Biochemist: The target is the flagellar protein FliT.

Target sequence: MDELISALDKVTVEMVSRIHEASYEDLEKFVDERGLIVDQIIPYIDNGLDKRQQAEINRIFTHDEVLRERMQQLRDEALLKIKQINQAKLQKKSYEYYTVTDSYFIDKKN

Starting binder: LRYYAFQFFFQYFFPPMSLVLEALANGESPETVRAAHDRYERGRRIYRALLRREGATEEELEEVAEEVAEE

Predicted starting complex, target first:
Amino acid sequence: MDELISALDKVTVEMVSRIHEASYEDLEKFVDERGLIVDQIIPYIDNGLDKRQQAEINRIFTHDEVLRERMQQLRDEALLKIKQINQAKLQKKSYEYYTVTDSYFIDKKN
Amino acid sequence: LRYYAFQFFFQYFFPPMSLVLEALANGESPETVRAAHDRYERGRRIYRALLRREGATEEELEEVAEEVAEE
């Protein structure tokens, strides 16, 4: 049991440490790996977890919000990339209009 | 293509696993933990079935997800 909880912690912490650079495929493998570990934990739950084991799993579980946010960010980024290419052309054209502003220099000549 | 399967990832794959961890962390009964794990296993099967449909349309993926989710 403790070996399985330790493996679960290791997999989770490793993904969290590199979460900002993780790809979609990395996240799929991560959930698969956690699933295989949890599958092995389930046969032992009739014996119950002690308070230390529960606290360790709770600490691991608190990371899941950061993981979820990254996964959602990747989904949103994939949808936006095509749109960004088209909008980058429009924004470049608009940016050329924004680079000059004369409002600061207007009334200093008199 | 991959981003279609990814929306089901947020429905069927990651959230059910997170709920299993929550049940374990809270010291819930073995029955409650096994129920959460059964939902995770069902979601895992749905997601893997969606991945096997390489090239499937979004509509086809939704049909598979609904069929697997039914009793």
């Amino acid at each position: 049991m403790d070996e399985l909880i330790s493996a679960l912690d290791k997999v989770t912490v490793e993904m969290v440490s590199r979460i900002h650079e993780a790809s979609y495929e990395d996240l799929e493998k991560f959930v698969d790996e956690r699933g295989l570990i949890v599958d092995q934990i389930i046969p032992y739950i009739d014996n119950g977890l002690d308070k230390r084991q529960q606290a360790e799993i709770n600490r691991i579980f608190t990371h899941d919000e950061v993981l979820r946010e990254r996964m959602q960010q990747l989904r949103d980024e994939a949808l936006l990339k095509i749109k960004q290419i088209n909008q980058a052309k429009l924004q470049k054209k608009s940016y050329e209009y924004y680079t000059v502003t004369d409002s600061y220099f207007i009334d200093k000549k008199n | 293509l991959r981003y279609y399967a990814f929306q089901f990832f947020f429905q069927y794959f990651f959230p059910p696993m997170s709920l299993v961890l929550e049940a374990l962390a809270n010291g819930e009964s073995p029955e409650t933990v096994r129920a959460a794990h059964d939902r995770y296993e069902r979601g895992r099967r749905i997601y893997r079935a969606l991945l096997r449909r390489e090239g499937a349309t979004e509509e086809e993926l939704e049909e598979v997800a609904e069929e697997v989710a039914e009793e």

Structural biologist: All structures and binding outcomes here are computed predictions, not measurements.

Biochemist: Is the binder mutant Y3F/F14R/V68L an improvement over the starting design?

Structural biologist: No, it's a predicted step backward. Binder F14 lies against target V31, D64, R68 and M71, whereas arginine keeps only R68, a like charge. Lost packing and repulsion are plausible causes, though the substitutions aren't separated. Binder F3 adds contacts, and position 68 stays off the interface.

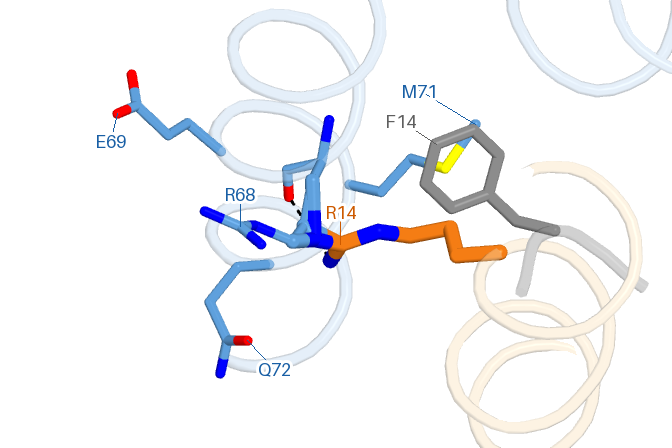
F14R near target R68, E69, M71 and Q72, with the old binder laid onto the new pose, the old side chain gray, the new orange and target residues blue. Dashes in these pictures mark polar contacts in a single prediction; only those that persist from model to model count as bonds in the text.

Biochemist: Quick check on F10Q/Y40F: gain, loss, or wash?

Structural biologist: A predicted gain, making this the running best. Binder Q10 still touches target M71 and adds a hydrogen bond to the R68 backbone, which phenylalanine's side chain cannot make. Either ring at binder position 40 rests on target G35.

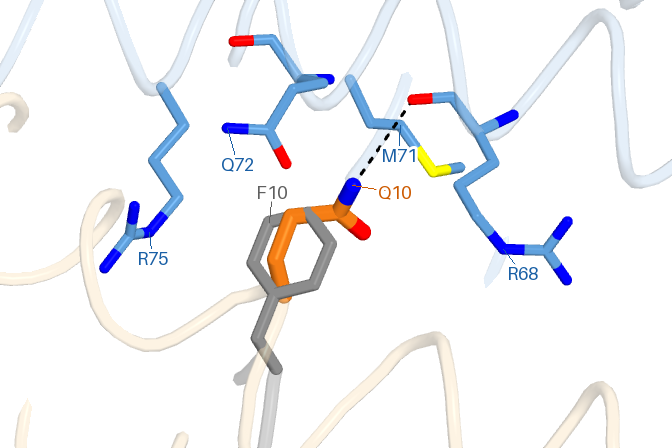
F10Q beside target R68, M71, Q72 and R75.

Biochemist: What does L24M/Y47L/R48F do to binding strength?

Structural biologist: Predicted strength falls sharply. The binder loses Y47's hydrogen bond to target E28 and R48's salt bridge to target D32, while M24 keeps hydrophobic contacts. Leaving those acids without these polar partners may explain the drop.

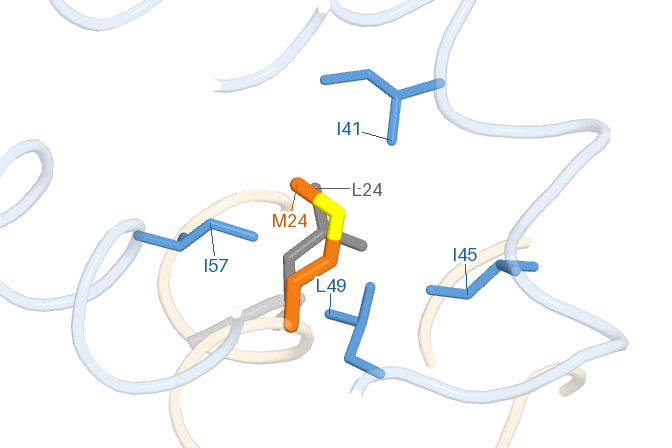
L24M among target I41, I45, L49 and I57.

Biochemist: Does F40Y/R44Q improve on the running best?

Structural biologist: No, it's modelled as a step backward. Binder position 40 still sits on target G35, but neutral Q44 gives up the salt bridge to target D39 and only grazes D32. The missing charge pair probably matters.

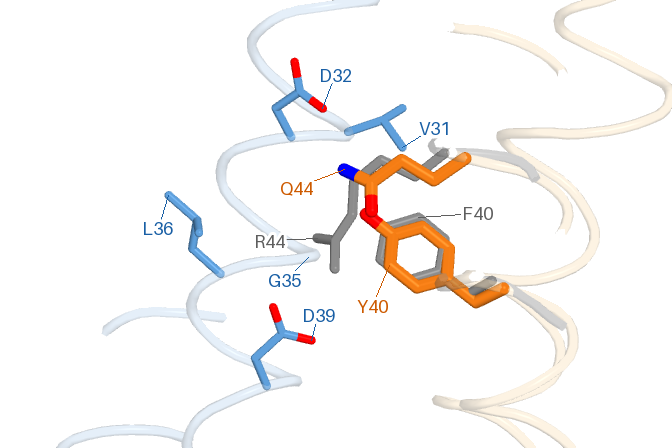
F40Y/R44Q with target V31, D32, G35, L36 and D39.

Biochemist: Y47H alone: gain, loss, or wash?

Structural biologist: A computed loss. Histidine keeps the hydrogen bond to target E28 and adds one to Y24, so the local contacts don't explain it. Elsewhere, binder Q7 loses its backbone hydrogen bond to target R75.

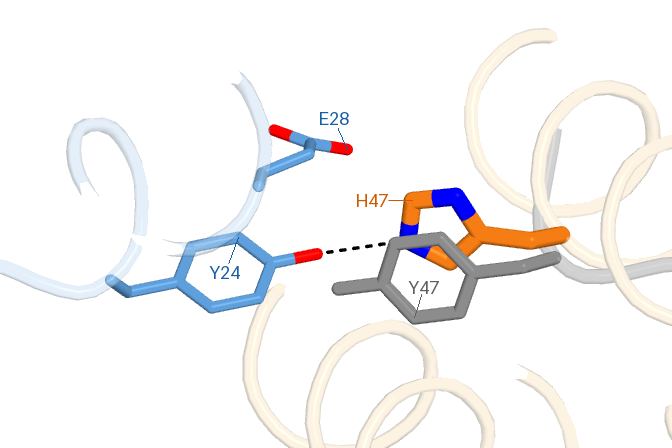
Y47H beside target Y24 and E28.

Biochemist: How does R2S/M17Q/Y47H affect binding strength?

Structural biologist: Predicted strength is about the same, so the running best stays. Binder S2 loses arginine's salt bridges to target E25 and E28, while binder Q17 gains hydrogen bonds to target R34 and the V31 backbone. These may offset both that loss and Y47H.

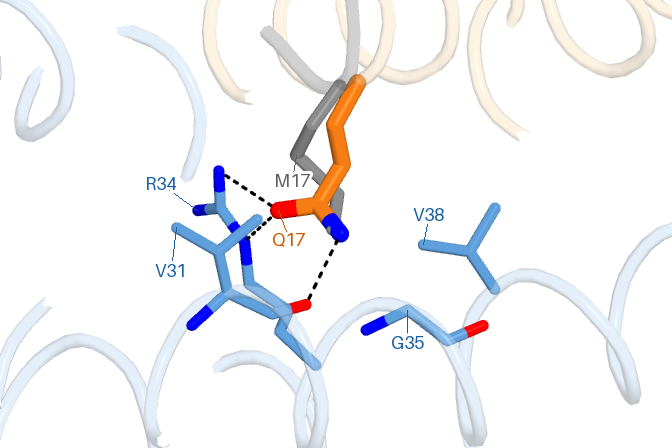
M17Q near target V31, R34, G35 and V38.

Biochemist: Is Q10F an improvement over the running best?

Structural biologist: No, it's a predicted setback. The restored ring touches target R68, M71, Q72 and R75 but forfeits the hydrogen bond to R68's backbone. This isolates binder position 10 and suggests that the bond is worth more than extra packing.

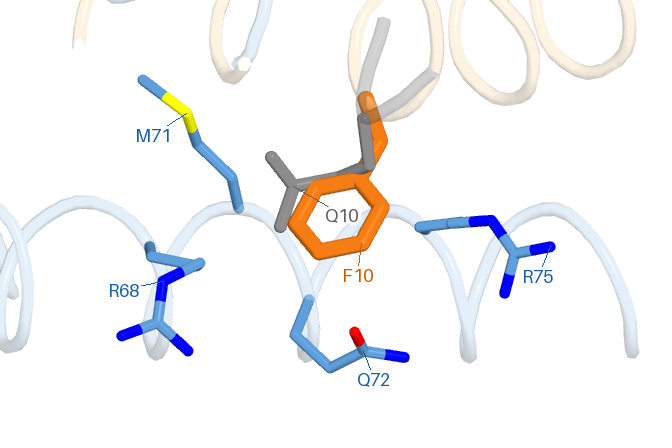
Q10F beside target R68, M71, Q72 and R75.

Biochemist: Gain, loss, or wash for Q10M/F14M/F40W?

Structural biologist: A modelled loss. Binder M10 also lacks that backbone bond, and M14 loses phenylalanine's contacts with target V31, R68 and M71. Binder W40 stays on target G35. A flexible methionine may cover less surface than the ring, but any of these substitutions could contribute.

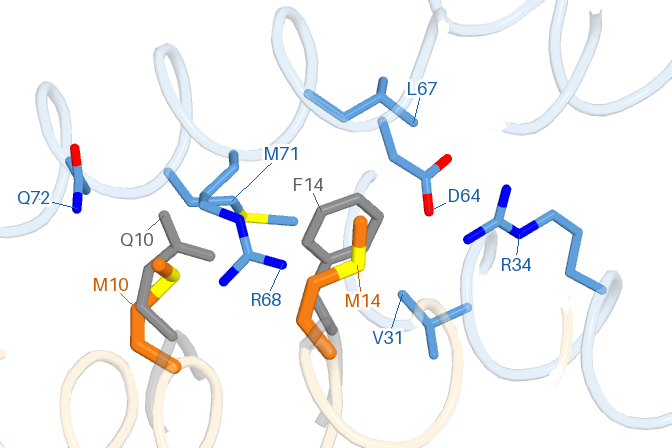
F14M/Q10M with target V31, D64, L67, R68 and M71.

Biochemist: What is the impact of F6Q/M17Q/L21I on binding strength?

Structural biologist: Predicted strength increases, and this becomes the running best. Binder Q6 retains the ring's contacts with target Y24, L74 and R75 and adds a hydrogen bond to R75's backbone. Binder Q17 bonds to target R34 and the V31 backbone, while I21 trades target L8 for V38. Glutamine seems useful because it can both pack and hydrogen-bond, though no substitution gets sole credit.

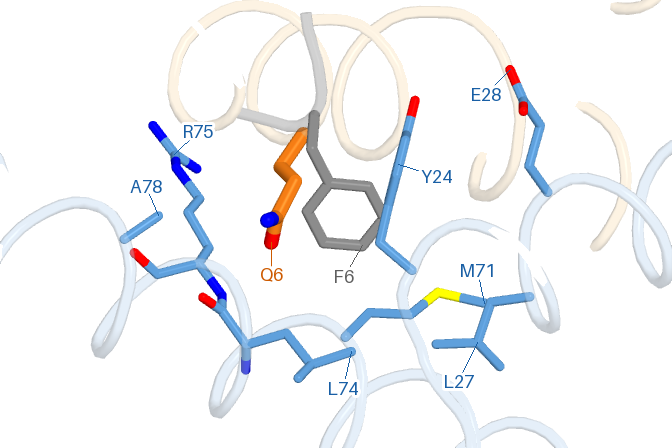
F6Q among target Y24, M71, L74, R75 and A78.

Biochemist: Does R2E/A5H/E22D improve on that?

Structural biologist: No, it's computed to be a step backward. Binder H5 keeps its backbone hydrogen bond to target Y24 but loses alanine's packing there. Binder position 2 has no stable contact before or after, and D22 still meets target F61, so the contacts explain little.

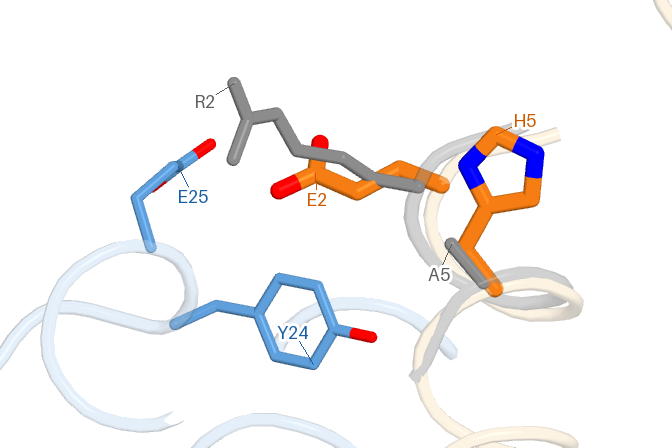
A5H/R2E near target Y24 and E25.

Biochemist: Q10F in this background: gain, loss, or wash?

Structural biologist: A predicted loss. Binder Q10 now hydrogen-bonds to the backbone of target M71. Phenylalanine reaches target Y24 and L74 but sacrifices that bond, and binder Y3 loses its own to target R75.

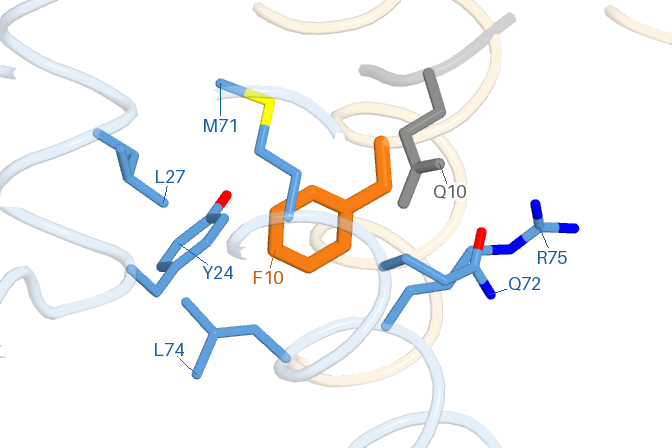
Q10F among target Y24, M71, L74 and R75.

Biochemist: How does binding strength respond to L24Q/A25N?

Structural biologist: It's expected to drop steeply. In the running best, binder L24 nestles against target I41, L49 and I57, and A25 against target I57 and N58. Polar amides probably suit this largely hydrophobic patch poorly, but the mutant can't be placed reliably, so its contacts are unknown.

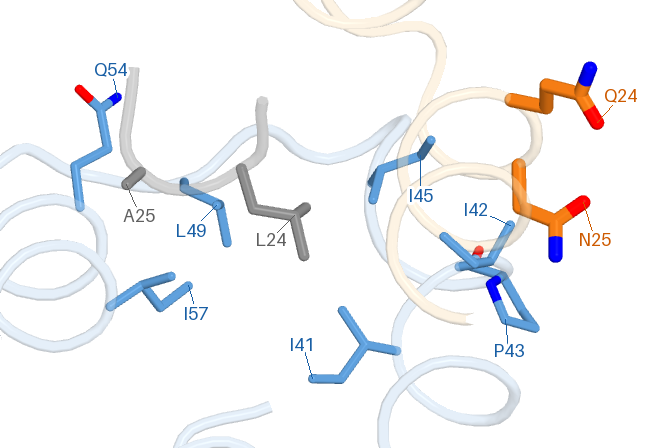
L24Q/A25N laid onto the earlier design's pose, near target I41, I45, L49, Q54 and I57.

Biochemist: Is L24I/P30F better than the running best?

Structural biologist: No, it's a large predicted step backward. Binder I24 keeps target I57 but exchanges I41 and L49 for I45. Binder F30 keeps proline's contact with target I45 and adds D46. Both remain nonpolar, so side-chain shape or the loss of proline's rigidity may be responsible.

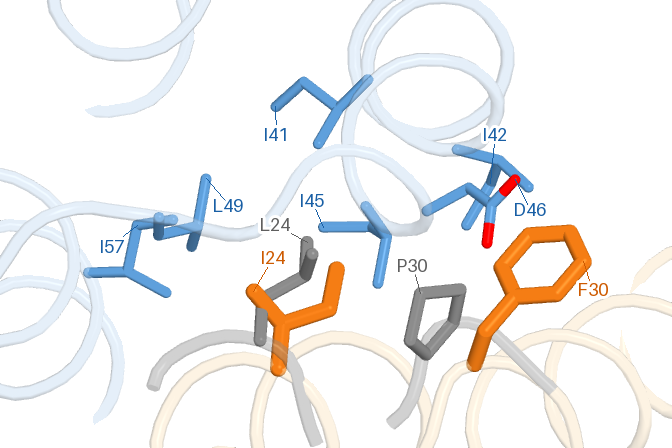
L24I/P30F with target I41, I45, D46, L49 and I57.

Biochemist: Quick check on L1P: gain, loss, or wash?

Structural biologist: A computed gain, carried forward as the running best. Leucine at the binder's tip has no stable target contact, and proline only brushes target I82. That hardly explains the gain, though proline might help start the first helix.

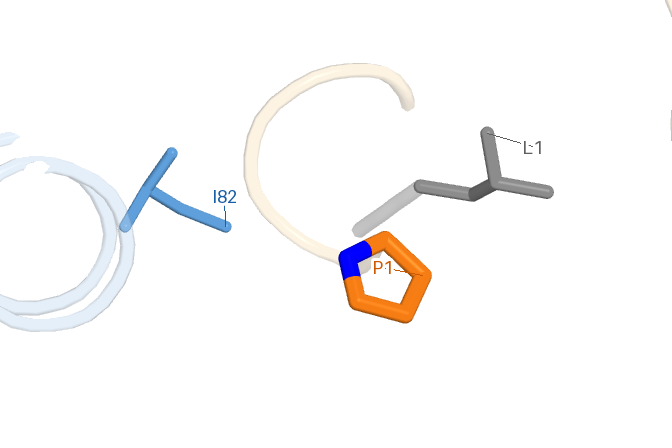
L1P beside target I82.

Biochemist: What does H37Y do to binding strength?

Structural biologist: Modelled strength decreases. Tyrosine preserves histidine's hydrogen bond to target D39 and contact with I42, and adds V38, so nothing local explains it. Farther away, binder Y3, A5 and Q6 lose interactions, perhaps because the larger ring shifts the binder.

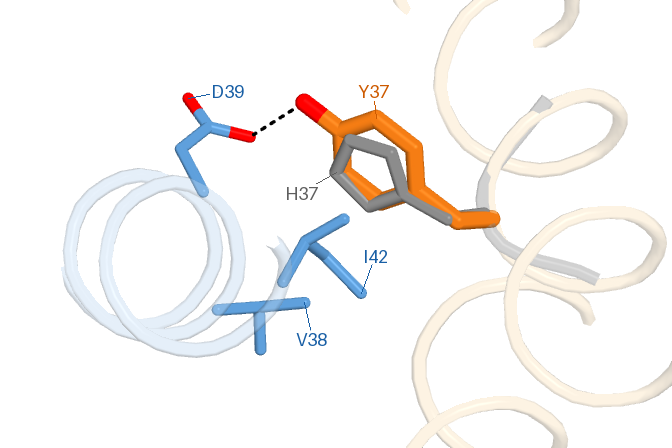
H37Y near target V38, D39 and I42.

Biochemist: With P1 in place, is Q10F an improvement?

Structural biologist: No, it's again a predicted step backward. The ring gains target Y24 and L74 at the cost of the hydrogen bond to M71's backbone, apparently the same poor trade.

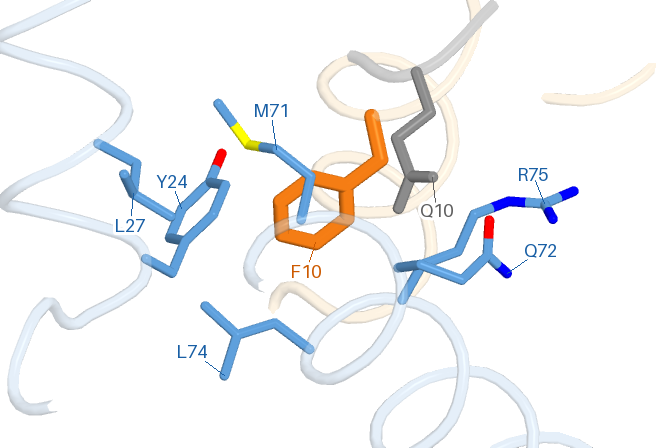
Q10F with target Y24, M71, L74 and R75.

Biochemist: Which design is best overall?

Structural biologist: The one carrying L1P/F6Q/F10Q/M17Q/L21I/Y40F, predicted to bind far better than the start, with a confidently modelled interface.

Final binder: PRYYAQQFFQQYFFPPQSLVIEALANGESPETVRAAHDRFERGRRIYRALLRREGATEEELEEVAEEVAEE

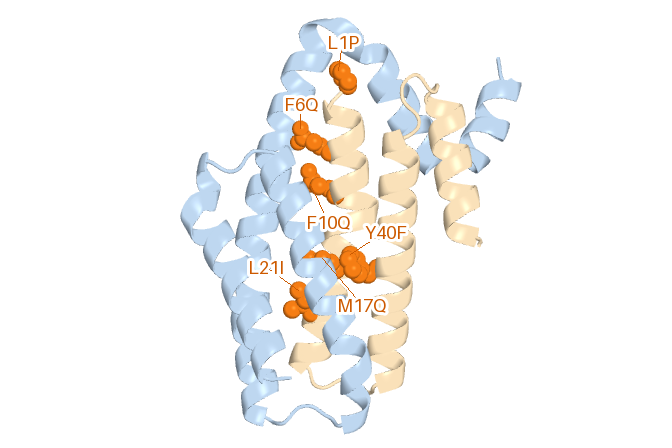
The final complex, with the target pale blue, the binder pale orange and side chains that differ from the start as orange spheres.

Biochemist: So what does this target want from a binder?

Structural biologist: The predictions favor a first helix that mixes hydrophobic packing with hydrogen bonds to the target's backbone. Binder F9 and F14 cover target V31 and M71, binder I21 meets target V38 and F61, and binder L24 fits against target I41, L49 and I57. Glutamines at binder positions 6, 10 and 17 supply the backbone bonds, with the clearest evidence for Q10. Proline is preferred over leucine at position 1.

On the second helix, they favor polar and positive partners for the target's acids: binder H37 and R44 for D39, Y47 for E28, and R48 for D32. They disfavor Q10F, H37Y and Y47H individually. Combined substitutions also suggest avoiding a positive charge beside target R68, removal of those acids' partners, and changes in shape or polarity around binder L24, A25 and P30.